Designing a minibinder for a putative lumazine-binding protein

How can a small helical protein cover a patch of aromatic and methionine side chains while also accommodating the charges and loop backbone around them? That is the problem posed by this site on a putative lumazine-binding protein from Imperialibacter.

Target sequence: MNTNISNIMMTVFGTMVFSIAQGQETGVEEVKKTIMQFATGADYQDSIILEEVLDANFTVVMNRLFGSEGVAIMPREVYLAKIKNKEFGGDKREVTISNVTINGNTANALVSFKGSKMTFVSTLLLVLTREDKWKLVADLPNVI

Starting binder, 64 residues: MTAQELKQLAKDVFDKMTPEEQAEFSRLFEEALGQPFINGNVPDNINTPEELDKIIELFLRLTY

All structures and outcomes here are computed, not measured, with each effect judged by comparing modelled interfaces. Every mutation is made in the binder and compared with the parent sequence, meaning the best design so far.

How would you characterise the binding outcome of Y64R?

Prediction: Greatly impaired binding. The binder's last residue, Y64, nestles among target V60, Y79, F88, F120 and P141 and hydrogen bonds to target D139. The arginine mutant cannot be placed reliably on the target and is dropped. A flexible, charged chain is probably a poor substitute for a ring in this largely nonpolar pocket.

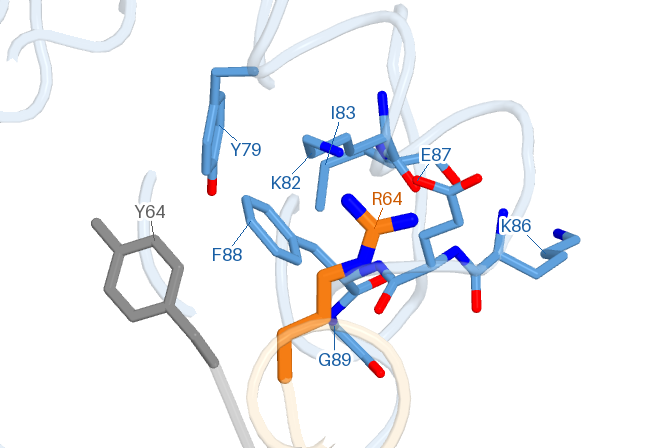
Y64R overlaid on the parent's pose, with the old side chain gray, the new one orange, and target residues including Y79, E87 and F88 blue. Here and below, any dashes link polar atoms that lie close in one sampled model; the description keeps to bonds found in a majority of the models.

What verdict would you give F59I for binding the target?

Prediction: Favourable; binding goes up sharply. Both side chains lean on target F66 from the binder's third helix, so the contacts alone do not explain the gain. A smaller aliphatic group may fit more comfortably than a ring. This mutant becomes the parent sequence.

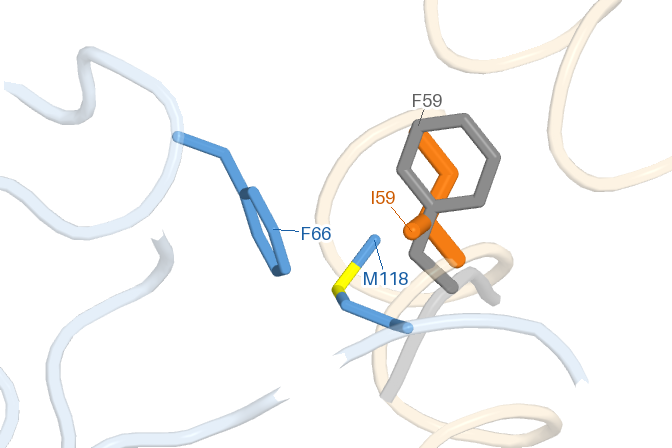
F59I beside target F66 and M118.

If I59L were made, would binding to the target suffer?

Prediction: No, it would hold about steady. Leucine keeps the contact with target F66, suggesting that either branching pattern fits. Binder M17 loses contact with target K117 at no evident cost. The parent keeps I59.

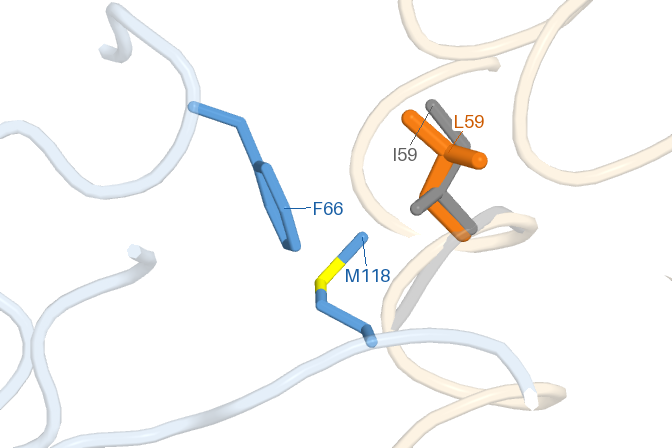
I59L beside target F66 and M118.

How would you characterise the effect of L62F on binding?

Prediction: Improved binding. In the third helix, L62 only grazes target E87 and K117, and phenylalanine grazes K117 alone. Binder M17 also loses its contact with that lysine. These contacts do not account for the improvement, but F62 is carried forward.

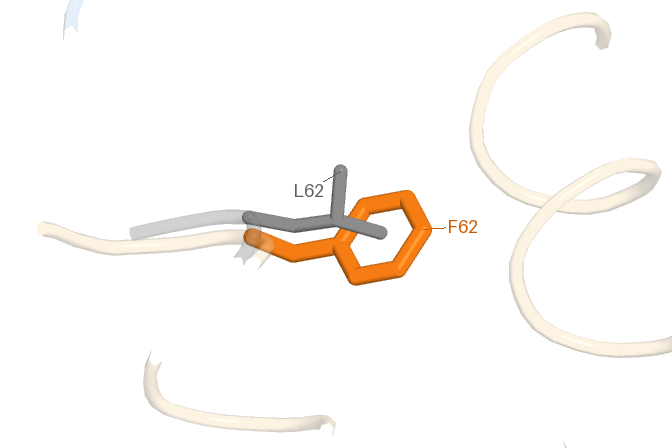
L62F, with no target residue near enough to draw.

What is your verdict on R61Y?

Prediction: Unfavourable; binding goes down steeply. R61, in the third helix, lies against target E87 and forms a salt bridge with it. Tyrosine cannot supply the positive charge, which may be why the mutant has no dependable bound arrangement. R61 stays.

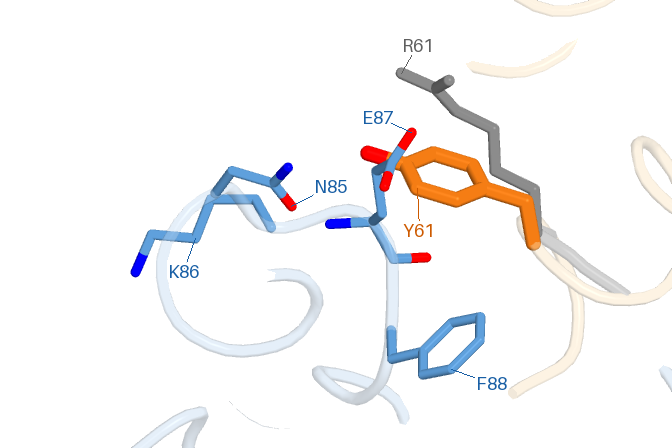
R61Y overlaid on the parent's pose, near target N85, K86, E87 and F88.

Would binding suffer with I56Y?

Prediction: Yes, binding would suffer. I56, in the third helix, touches target loop residues F66 and S68. Tyrosine keeps both and adds target L65, so touching more is not necessarily better. The rigid ring may sit awkwardly against this loop, and it is not kept.

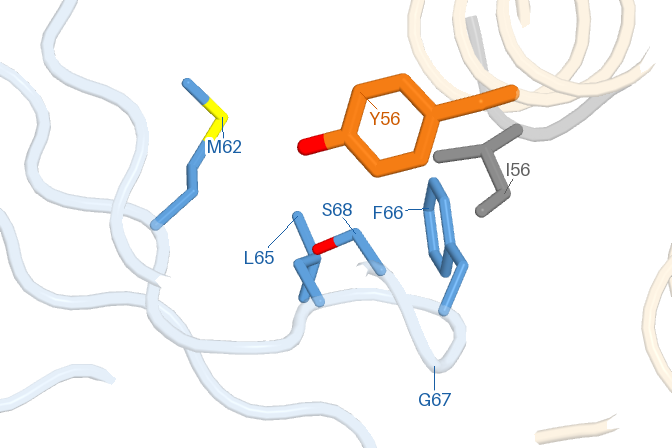
I56Y with target M62 and the loop from L65 to S68.

How would you describe the binding outcome of T63Y?

Prediction: Severely impaired binding. T63 sits at the end of the third helix against target M118 and F120. With tyrosine, no convincing complex emerges, plausibly because the ring needs more room than threonine occupies. The parent is unchanged.

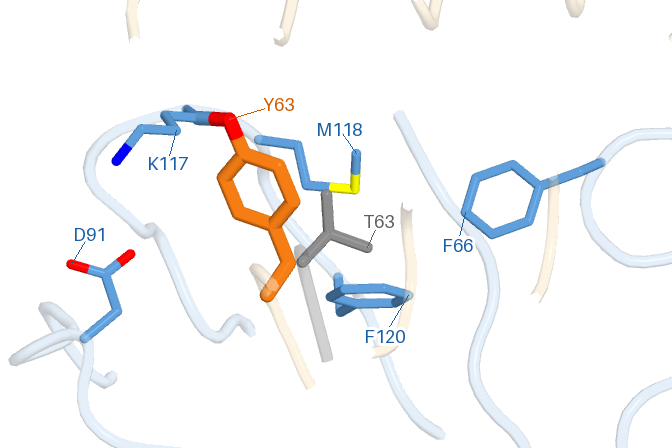
T63Y among target F66, D91, K117, M118 and F120.

What verdict does E21Y earn?

Prediction: Unfavourable; binding goes down. E21 reaches from the second helix to form a salt bridge with target K117, whereas tyrosine finds no lasting contact. The backbone of binder F62 gains a hydrogen bond to that lysine, apparently too little to replace the charge pair. E21 is retained.

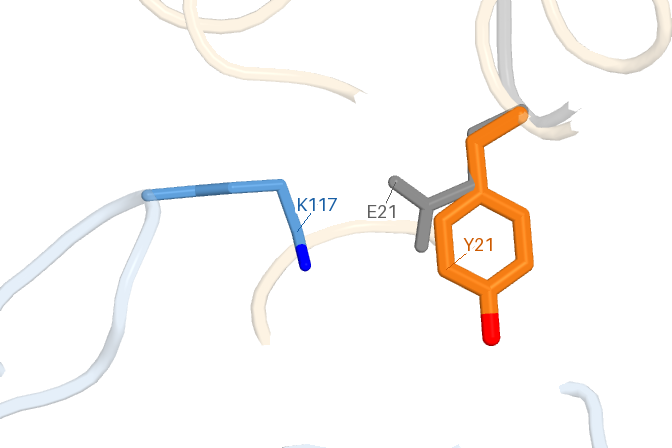
E21Y near target K117.

If T63R were made, would binding suffer?

Prediction: Yes, it would suffer badly. Threonine's contacts with target M118 and F120 give way to an uncertain placement of the binder. Arginine and tyrosine differ in chemistry but are both large, which points to limited space here. T63 stays.

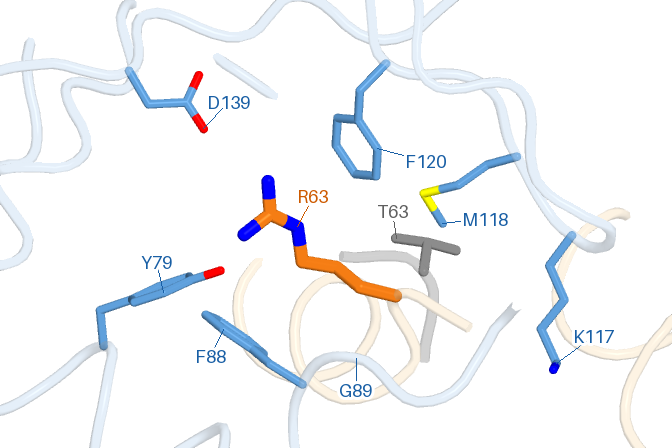
T63R with target residues including F88, M118, F120 and D139.

How would you characterise binding after I56V?

Prediction: Essentially unchanged binding. The shorter valine still meets target F66 but no longer reaches S68, suggesting that isoleucine's contact with that serine contributes little. The mutation is not adopted.

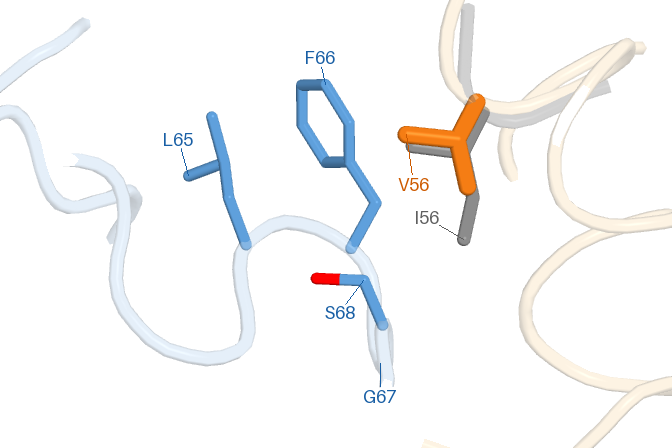
I56V beside target L65, F66, G67 and S68.

What verdict would you give Y64F?

Prediction: Neutral; binding is roughly flat. Phenylalanine preserves the packing with target V60, Y79, F88, F120 and P141. It loses the hydrogen bond to target D139, along with a backbone-to-backbone one that the parent makes to target G89. The ring therefore seems to matter more than the hydroxyl. The parent keeps Y64.

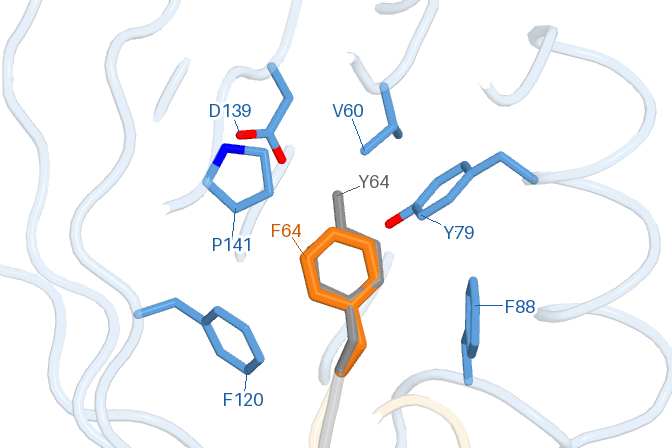
Y64F among target V60, Y79, F88, F120, D139 and P141.

If I56R were made, would binding to the target suffer?

Prediction: No, binding would actually improve. Like isoleucine, arginine rests against target F66 and S68, but it also hydrogen bonds to the backbone of target F66 and G67. Binder M1 gains a contact with that glycine too. A flexible chain tipped with hydrogen bond donors probably suits the loop's carbonyl oxygens. R56 joins the parent sequence.

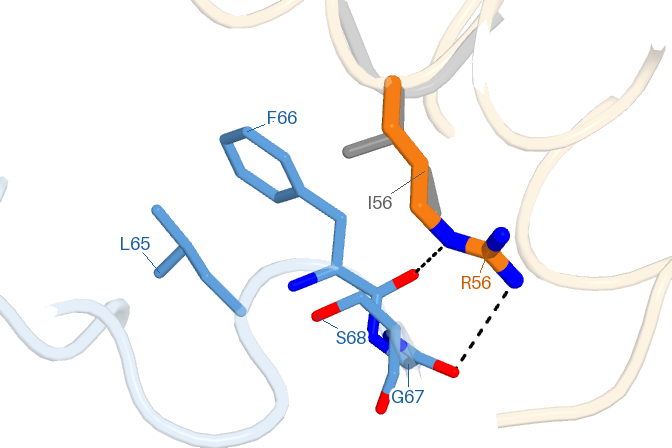
I56R beside target L65, F66, G67 and S68.

How would you describe the effect of F62I on binding?

Prediction: Little change in binding. Isoleucine settles against target K117, which phenylalanine only brushes, yet the closer contact brings no advantage. Contacts remain a poor guide to this position, and F62 stays.

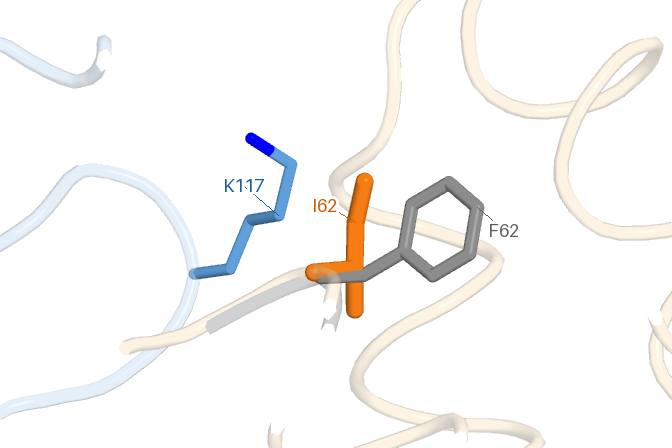
F62I near target K117.

What is your verdict on I59V?

Prediction: Neutral; binding is about level. Valine is one carbon smaller but still reaches target F66, and binder M1 loses its contact with target G67 without a clear penalty. The position appears to tolerate some range of aliphatic size. I59 is kept.

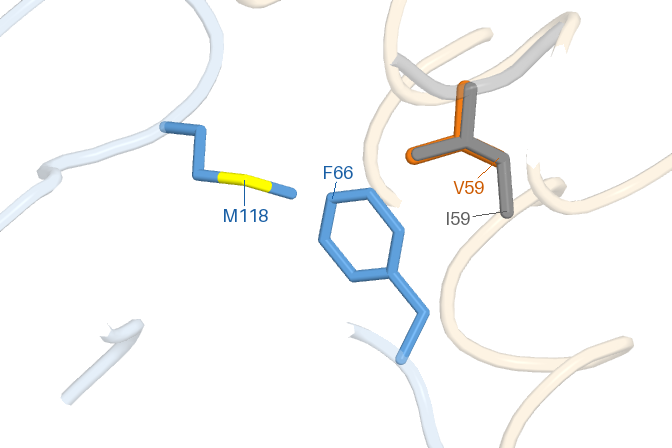
I59V beside target F66 and M118.

With R56 and F62 now in the binder, would I59L make binding suffer?

Prediction: No, it would again hold steady. Leucine maintains the packing against target F66. Binder L60 gains contact with target M62, and the backbone of binder F62 hydrogen bonds to target K117, but these add no net benefit. The parent is unchanged.

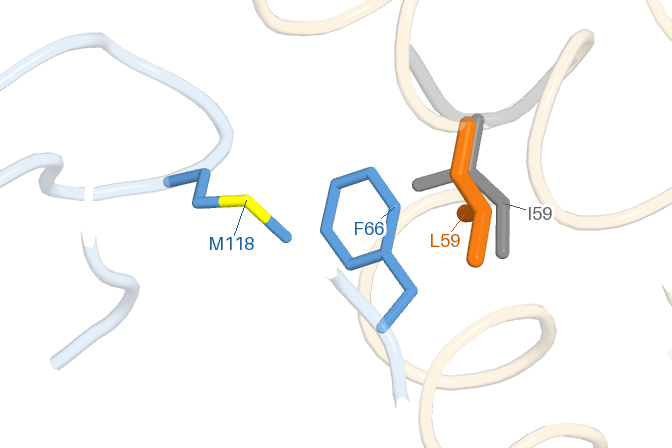
I59L with target F66 and M118.

How would you characterise the binding outcome of I59Y?

Prediction: Greatly impaired binding. Tyrosine loses isoleucine's contact with target F66 and finds no stable replacement. Binder M1 also leaves target G67, although the backbone of binder F62 gains a hydrogen bond to target K117. Together with the phenylalanine result, this suggests that aromatic rings fit poorly here. I59 remains.

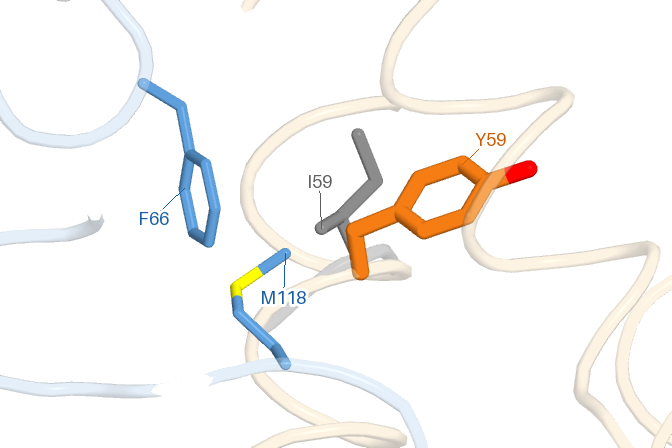
I59Y beside target F66 and M118.

What verdict would you give I38D for binding the target?

Prediction: Neutral; binding is essentially flat. This position lies in a binder loop, and neither residue makes a persistent contact with the target. That likely explains why exchanging a hydrophobic group for a charge matters so little. The mutation is not carried forward.

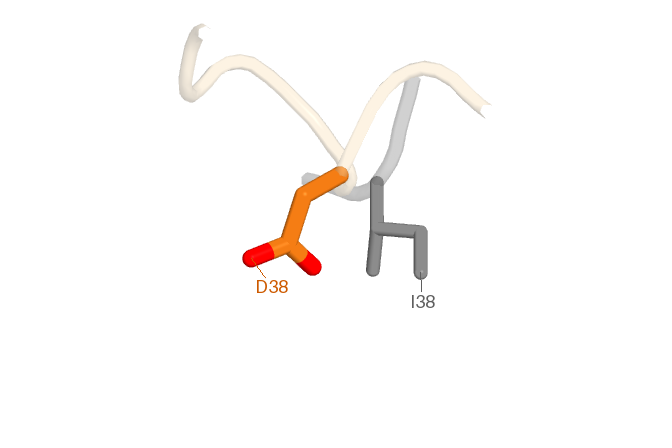
I38D, with no target residue close enough to show.

The best design combines F59I, L62F and I56R. Its interface is modelled with confidence, and it is predicted to bind far better than the starting binder.

Final sequence: MTAQELKQLAKDVFDKMTPEEQAEFSRLFEEALGQPFINGNVPDNINTPEELDKIRELILRFTY

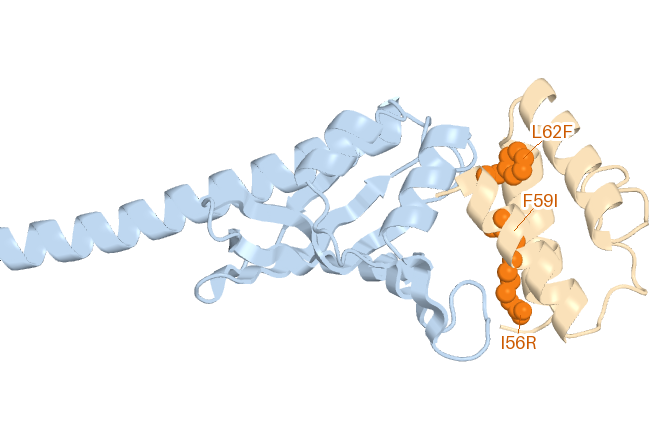
The final complex, with the target pale blue, the binder pale orange, and side chains that differ from the start as orange spheres.

What, then, does this target want from a binder? The predictions favor an interface carried by the third helix and the terminal residue. Binder position 64 calls for an aromatic ring, tyrosine or phenylalanine, in the pocket around target Y79, F88 and F120. Position 59 suits isoleucine, leucine or valine against target F66, and position 63 suits compact threonine against target M118 and F120. Binder L9 and L60 add nonpolar contacts, though no mutant tests them.

Around this core, the predictions favor binder R61 paired with target E87, binder E21 paired with target K117, and binder R56 hydrogen bonding to the target's loop backbone. At binder position 62, phenylalanine is preferred to leucine and isoleucine does about as well, for reasons that are unclear. The changes to avoid in the binder are aromatic rings at 59, bulky residues at 63, arginine at 64, and tyrosine at 56 or in place of either salt bridge.